Researcher: The target is a FlgD/Vpr Ig-like domain-containing protein from Bacteria division TA06, possibly just one domain of it. Its site spans several strands and neighboring loops, including an acidic stretch.

The target sequence: MLLTPKTYFLGQNKPNPFQMTTSISYALPHGSRVTLGVYNIVGQLVRTVVDEWQPANVYSVAWDGRDEHGREVASGVYIYRLETEDFTATRKMVTLK

The starting antibody's heavy and light variable domains: VH: EVQLQQSGPVLVKPGASVKISCKASGYDVENYLIHWVRQSNGKSLEWIGRIALIDGKASYKHNFKDKASLTVDKSSSTAYMELHSLTSEDSAVYYCARLAHGYWGQGTTLTVSS VL: QAVVTQESALTTSPGETVTLTCRSSTGAVTEYNNANWVQEKPDHLFTGLIAGDNRRAPGVPARFSGSLIGDKAALTITGAQTEDEAIYFCALRYDFVSVFGGGTKLTVL

The predicted pose of the binder on its target:
Amino acid sequence: MLLTPKTYFLGQNKPNPFQMTTSISYALPHGSRVTLGVYNIVGQLVRTVVDEWQPANVYSVAWDGRDEHGREVASGVYIYRLETEDFTATRKMVTLK
Amino acid sequence: EVQLQQSGPVLVKPGASVKISCKASGYDVENYLIHWVRQSNGKSLEWIGRIALIDGKASYKHNFKDKASLTVDKSSSTAYMELHSLTSEDSAVYYCARLAHGYWGQGTTLTVSS
Amino acid sequence: QAVVTQESALTTSPGETVTLTCRSSTGAVTEYNNANWVQEKPDHLFTGLIAGDNRRAPGVPARFSGSLIGDKAALTITGAQTEDEAIYFCALRYDFVSVFGGGTKLTVL
């Protein structure tokens, strides 16, 4: 057990703003079913980035700025939301196309 | 210290609606889910749903989707459950809880009687 | 429509070790079911004991332990005390929905 987080954490995406791809980091202190989704400002789901069970660890995942149909999203503000059985957090990100 | 403080007991007639509150304190309240559970007549527990204070996003067990409405007031760190179209079968003790951390509210007794 | 099954009642004595079990109708209980154990004492006092199969909640005595044994989740009380007389519920998670068992009434004589 080399690097077990003590708390949940959702990081700011990097780069932000981004043009093509951004990385989102988060930490799980316990094994969890994880959902990481990207939403537009009116709350509609744009993309599911993670939806699986994951053990305790620190994770980094990419979003390529595309919706569920593979189409590039418009420039603007998007929200990403991490949810487990007991934790949720949101942050904003900006894509400039 | 973690606390989940619920509103007091309620007696109502069939067909009424009621709103039960759960005020959370003593931890990073916005980022942890509040679960709602009920226990009828000392029987098994039923999970109703869960809600996040940070954005008010709720999920429900299917059989409670038309019975319960979960909301939050982020500024007061309070979660609410409104129960609709009450019948005597809805008489129970209702709890809010942080299931994964073992913290439970003291319970709110709901009695639906004519 | 998962059904979670527990022993209806168990009797033990102070100092004895007792194990309560929690069975899923859908198959073996695994870590993905994220078993939780909750204690109900008189006056509707609920306290979470174990989360994630084996994580003891803060302040819970070390005599309480959780595990997966065979196809079931288990709560073991090592050296039961008279104050452990209570009803014990397990909950199993299925896709962000939790299902409670019927509870086990533990008597400590």

Modeller: Every structure here is a computer model, and every effect on binding is predicted from those models, not measured. Numbering is sequential along each chain. I mark antibody residues as heavy or light; all others are the target's.

Researcher: The first variant changes heavy leucine 33 to alanine and heavy histidine 101 to asparagine. Both touch Asp86, and the leucine also meets Glu85 and Thr88.

Modeller: The pair is computed to be neutral, so the starting antibody remains the working design. Heavy Ala33 keeps a backbone hydrogen bond to Asp86, while heavy Asn101 has no lasting contact. The pose shifts, and new contacts elsewhere may offset the losses.

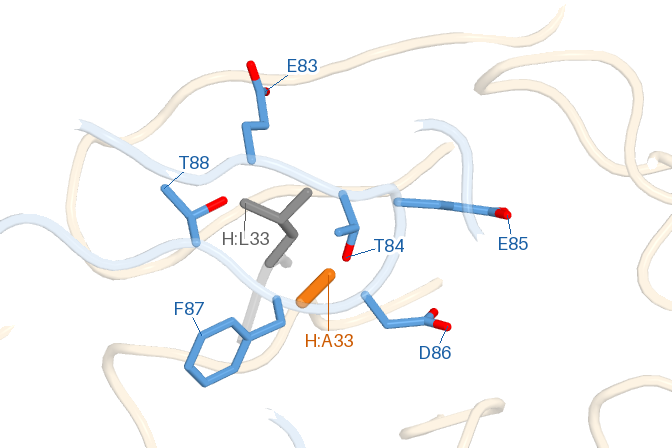
Heavy leucine 33 to alanine beside target Glu83 through Thr88, with the old side chain gray, the new one orange and the target blue. Each close-up shows one of several predicted models, with close polar atoms joined by dashes; the text counts only contacts that most of the models share.

Researcher: What about heavy alanine 100 to serine? The alanine rests against Asp86.

Modeller: Predicted binding is essentially unchanged, and the alanine stays. Serine touches Asp86 too, but its hydroxyl gains no hydrogen bond to the target.

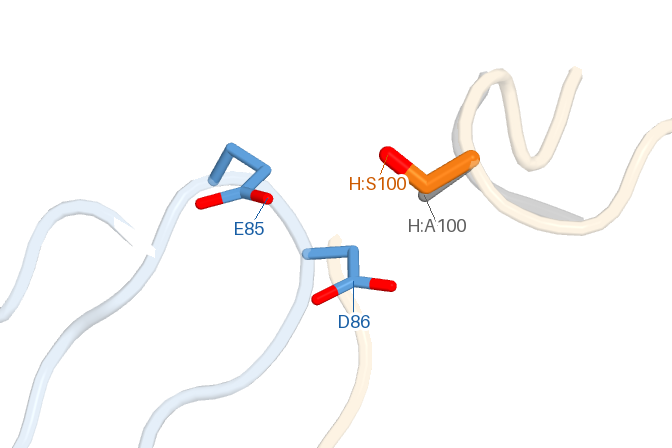
Heavy alanine 100 to serine, with target Glu85 and Asp86.

Researcher: Next, heavy asparagine 31 to glutamate with heavy arginine 50 to glutamine. The asparagine touches Phe87 and hydrogen-bonds to Thr88's backbone through both its backbone and side chain. The arginine forms a salt bridge with Glu83.

Modeller: That is computed to be strongly unfavorable and is dropped. No reliable pose emerges, and the pairing hides which mutation is responsible.

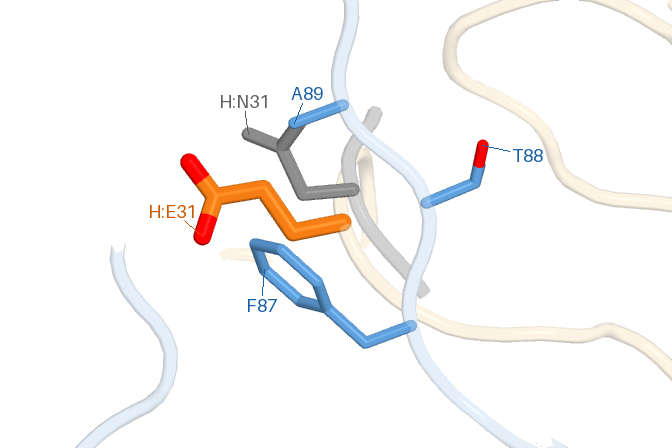
Heavy asparagine 31 to glutamate, overlaid on the earlier pose, with target Phe87, Thr88 and Ala89.

Researcher: And heavy asparagine 31 to valine alone, at that contact with Phe87 and Thr88?

Modeller: It is computed to be very unfavorable, so the asparagine stays. The placement is uncertain, but valine cannot make the side-chain hydrogen bond, which probably matters.

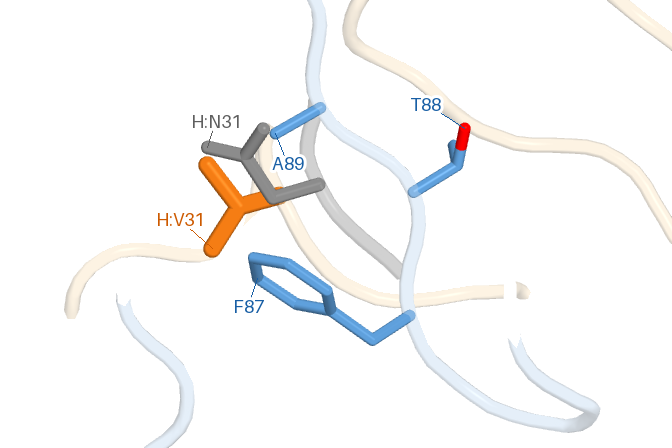
Heavy asparagine 31 to valine, with target Phe87, Thr88 and Ala89.

Researcher: Heavy asparagine 31 to phenylalanine, given that the asparagine touches Phe87?

Modeller: This too is computed to be strongly unfavorable and is discarded. The complex is poorly defined. Aromatic bulk apparently cannot replace a small amide pairing with the target's backbone.

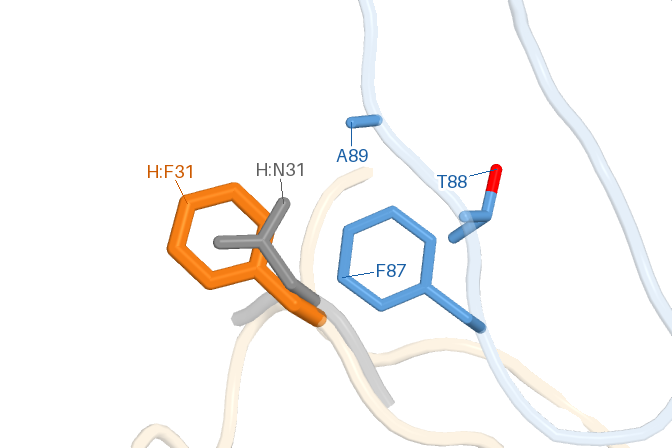
Heavy asparagine 31 to phenylalanine, with target Phe87, Thr88 and Ala89.

Researcher: How does heavy arginine 50 to phenylalanine fare, replacing Glu83's salt-bridge partner?

Modeller: It is computed to be about neutral and is not adopted. The antibody sits differently, with the ring against His30, so this says little about the salt bridge's value in the original pose.

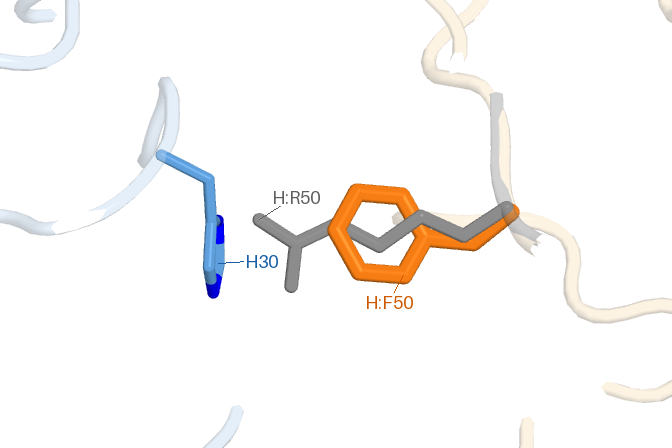
Heavy arginine 50 to phenylalanine, with the old binder overlaid on the new pose, beside target His30.

Researcher: Heavy aspartate 55 to glutamate? The aspartate forms a salt bridge with Arg81.

Modeller: The mutation is computed to be unfavorable, and the aspartate stays. No trustworthy pose results. Since the charge is preserved, side-chain length probably matters.

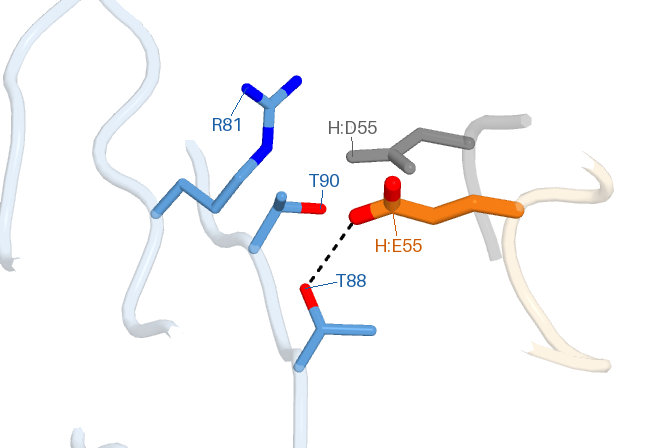
Heavy aspartate 55 to glutamate, with target Arg81, Thr88 and Thr90.

Researcher: Heavy arginine 50 to lysine, again opposite Glu83?

Modeller: The predictions rate it about level, so arginine remains. Lysine keeps the salt bridge, suggesting that either positive side chain can serve.

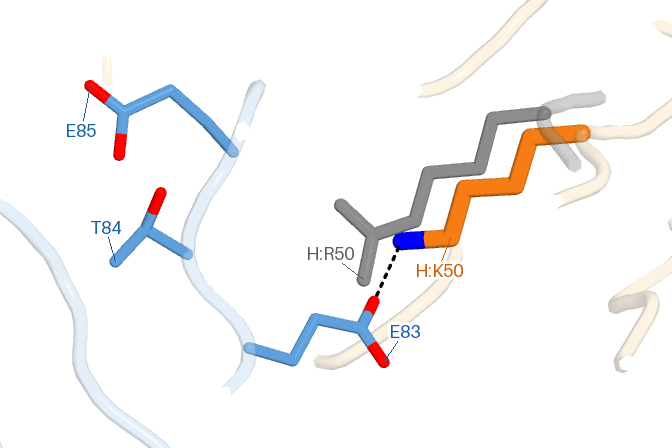
Heavy arginine 50 to lysine, with target Glu83, Thr84 and Glu85.

Researcher: What of heavy aspartate 55 to valine, at the Arg81 salt bridge?

Modeller: Valine is computed to be highly unfavorable and is set aside. Its pose is unresolved. It fares worse than glutamate, which suggests that charge matters here as well as length.

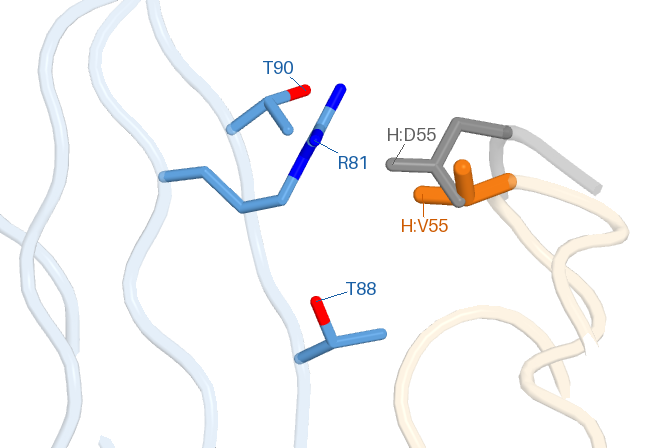
Heavy aspartate 55 to valine, with target Arg81, Thr88 and Thr90.

Researcher: Now heavy tyrosine 32 to arginine. The ring lies against Tyr8, Asp86 and Phe87.

Modeller: This is computed to be favorable and becomes the working design. Arginine gives up the ring's packing and hydrogen-bonds to Asp86's backbone. Its positive charge plausibly suits this acidic loop.

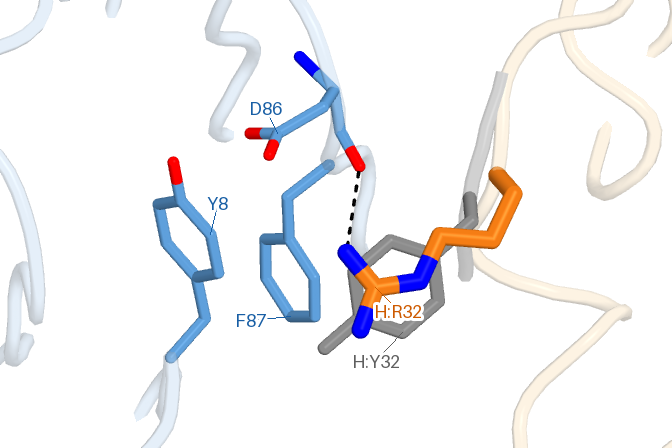
Heavy tyrosine 32 to arginine, with target Tyr8, Asp86 and Phe87.

Researcher: Then heavy asparagine 31 to lysine with heavy leucine 33 to asparagine? The asparagine engages Phe87 and Thr88, and the leucine touches Glu85 and Thr88.

Modeller: Together they are computed to be strongly unfavorable, and neither is kept. There is no dependable pose. Losing heavy Asn31 could suffice, though the mutations are not separated.

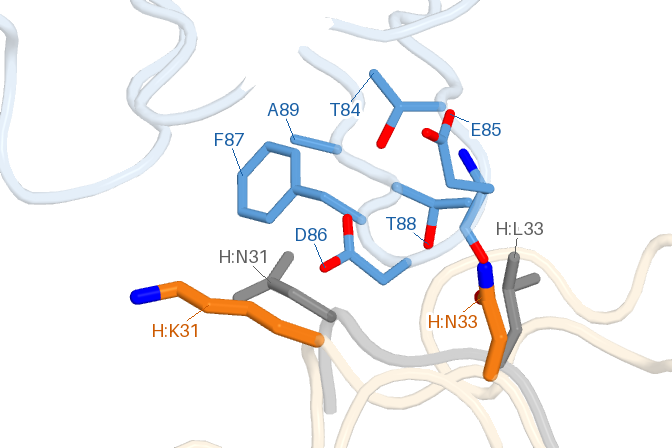
Heavy asparagine 31 to lysine and heavy leucine 33 to asparagine, overlaid on the earlier pose, with target Thr84 through Ala89.

Researcher: Heavy arginine 50 to aspartate with light asparagine 34 to lysine? The arginine pairs with Glu83, and the asparagine only grazes Glu85.

Modeller: The combination is computed to be very unfavorable and is dropped. The pose is uncertain. Aspartate might repel Glu83, but the lysine could also contribute.

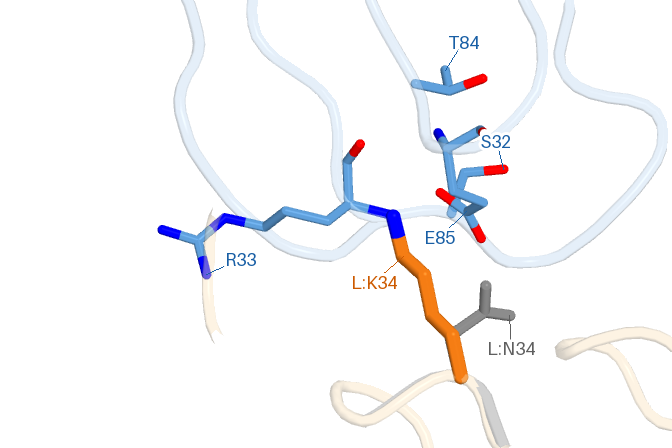
Light asparagine 34 to lysine, overlaid on the earlier pose, with target Ser32, Arg33, Thr84 and Glu85.

Researcher: Heavy isoleucine 54 to valine? The isoleucine currently contacts Ala89.

Modeller: That is computed to be unfavorable, so isoleucine stays. Valine touches Thr88 instead, and heavy Leu33 loses its Thr88 contact. The shorter side chain may cover this strand less well.

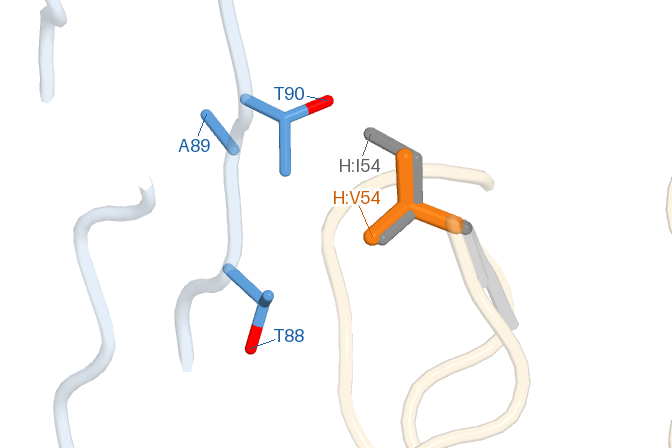
Heavy isoleucine 54 to valine, with target Thr88, Ala89 and Thr90.

Researcher: What about light tyrosine 32 to lysine? The tyrosine sits against Trp53.

Modeller: It is computed to be strongly favorable and joins heavy Arg32 in the working design. Lysine still lies against Trp53. Elsewhere, heavy Arg32 gains a salt bridge with Asp86, and heavy Leu33 trades Glu85 and Thr88 for Glu83 and Phe87. A positive side chain can suit an aromatic ring, but the local contact alone does not explain so large a gain.

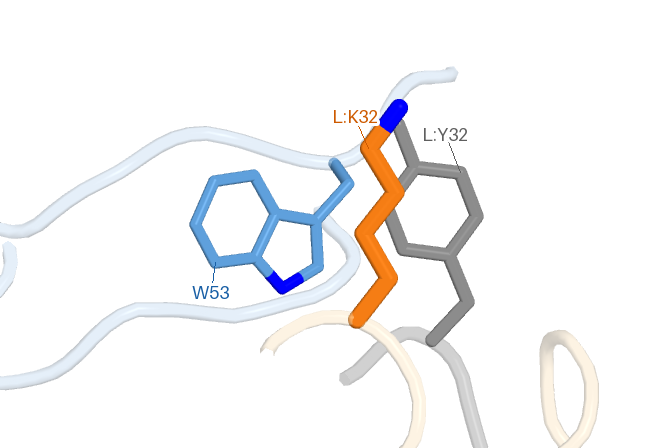
Light tyrosine 32 to lysine, with target Trp53.

Researcher: Heavy histidine 35 to asparagine with light arginine 55 to glutamine? The histidine hydrogen-bonds to Glu85's backbone, and the arginine touches and hydrogen-bonds to His30.

Modeller: This variant is computed to be highly unfavorable and is discarded. Neither replacement holds a contact, and the Glu83 salt bridge with heavy Arg50 disappears. The shorter side chains may fall short of their partners, though their separate effects are unknown.

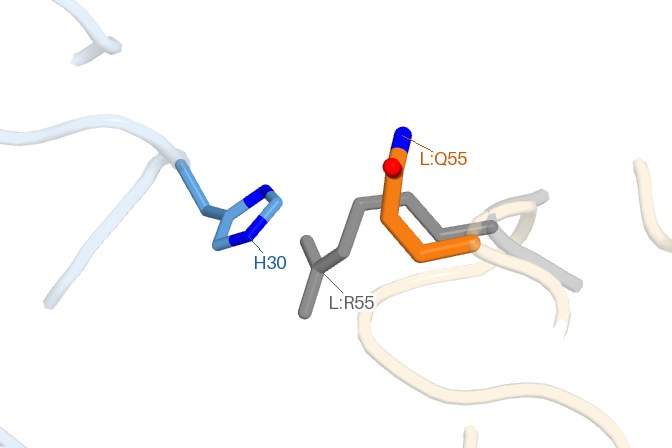
Light arginine 55 to glutamine, with target His30.

Researcher: And heavy arginine 50 to isoleucine, where the arginine pairs with Glu83?

Modeller: Isoleucine is computed to be unfavorable and is not kept. It touches Glu85 but cannot form the salt bridge. A new one between heavy Arg98 and Asp86 apparently fails to compensate.

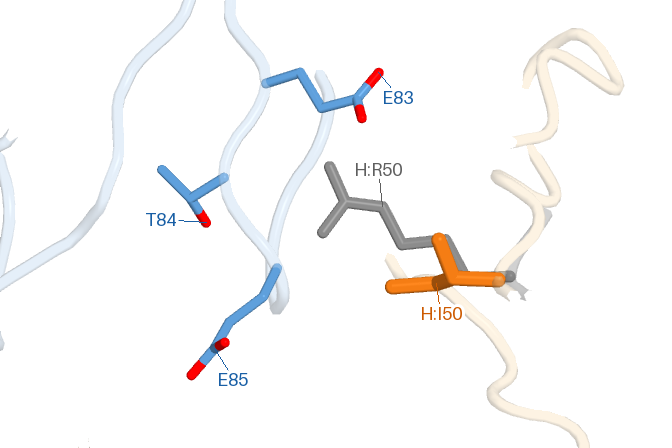
Heavy arginine 50 to isoleucine, with target Glu83, Thr84 and Glu85.

Researcher: Heavy isoleucine 54 to methionine with light asparagine 34 to glycine? The isoleucine now touches Thr88, and the asparagine hydrogen-bonds to Gly31's backbone.

Modeller: The pair is computed to be favorable, and both enter the working design. Methionine stretches along Thr88, Ala89 and Thr90. Glycine has no stable contact, while light Asp53 gains a hydrogen bond to His30. Broader strand coverage may help, but neither mutation can be credited alone.

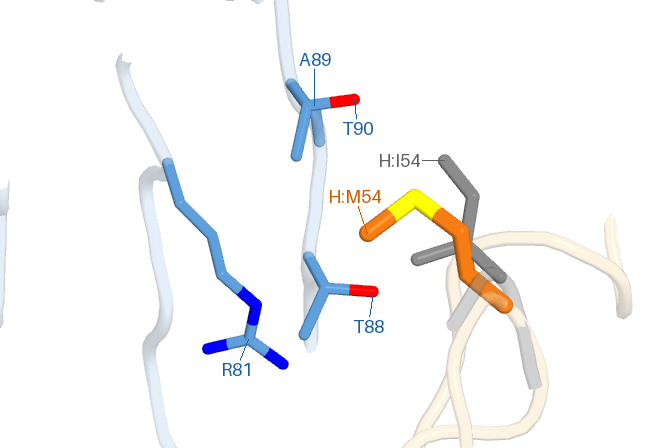
Heavy isoleucine 54 to methionine, with target Arg81, Thr88, Ala89 and Thr90.

Researcher: Heavy asparagine 31 to glycine? The asparagine still meets Phe87 and Thr88.

Modeller: Glycine is computed to be strongly unfavorable, so asparagine stays. No convincing pose forms. Glycine adds no bulk, so crowding is an unlikely common explanation at this position; the missing amide fits better.

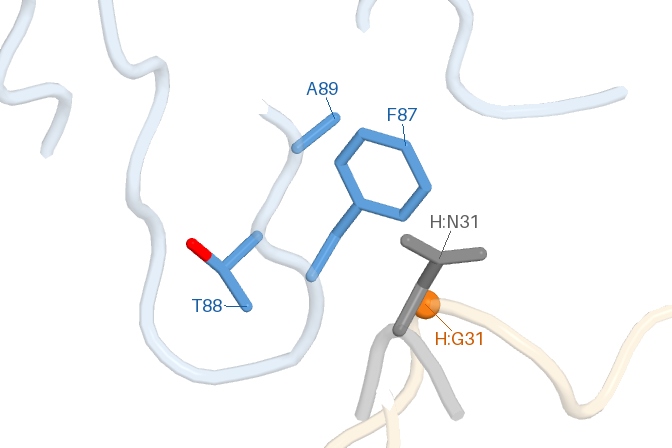
Heavy asparagine 31 to glycine, with target Phe87, Thr88 and Ala89.

Researcher: Which design is best overall?

Modeller: The one combining heavy tyrosine 32 to arginine, heavy isoleucine 54 to methionine, light tyrosine 32 to lysine and light asparagine 34 to glycine. It is computed to be far more favorable than the start, with a confidently modelled interface.

Its sequences: VH: EVQLQQSGPVLVKPGASVKISCKASGYDVENRLIHWVRQSNGKSLEWIGRIALMDGKASYKHNFKDKASLTVDKSSSTAYMELHSLTSEDSAVYYCARLAHGYWGQGTTLTVSS VL: QAVVTQESALTTSPGETVTLTCRSSTGAVTEKNGANWVQEKPDHLFTGLIAGDNRRAPGVPARFSGSLIGDKAALTITGAQTEDEAIYFCALRYDFVSVFGGGTKLTVL

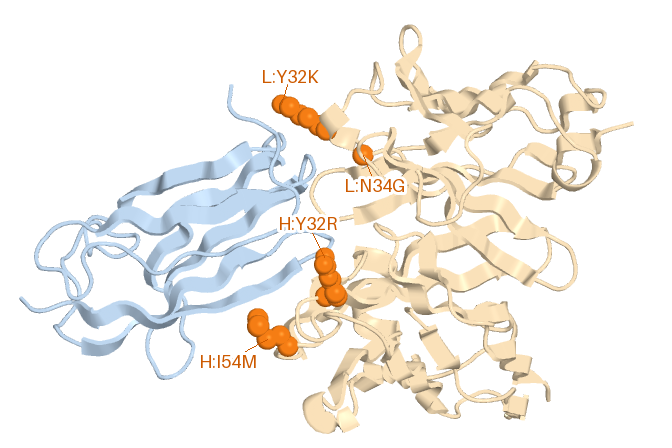
The whole final complex, with the target pale blue, the antibody pale orange and side chains that differ from the start as orange spheres.

Researcher: What does this target want from a binder?

Modeller: The predictions favor heavy Asn31 hydrogen-bonded to Thr88's backbone, and a short acid, heavy Asp55, opposite Arg81. They favor positive side chains around the acidic stretch: heavy Arg32 at Asp86, and arginine or lysine at heavy position 50 for Glu83. They also favor light Lys32 over tyrosine against Trp53.

More tentatively, because the evidence comes from paired mutations, they support a long hydrophobic side chain at heavy position 54, along Thr88 through Thr90, and keeping heavy His35 at Glu85 and light Arg55 at His30. They argue against replacing heavy Asn31, lengthening or neutralizing heavy Asp55, shrinking heavy position 54 to valine, or putting isoleucine opposite Glu83.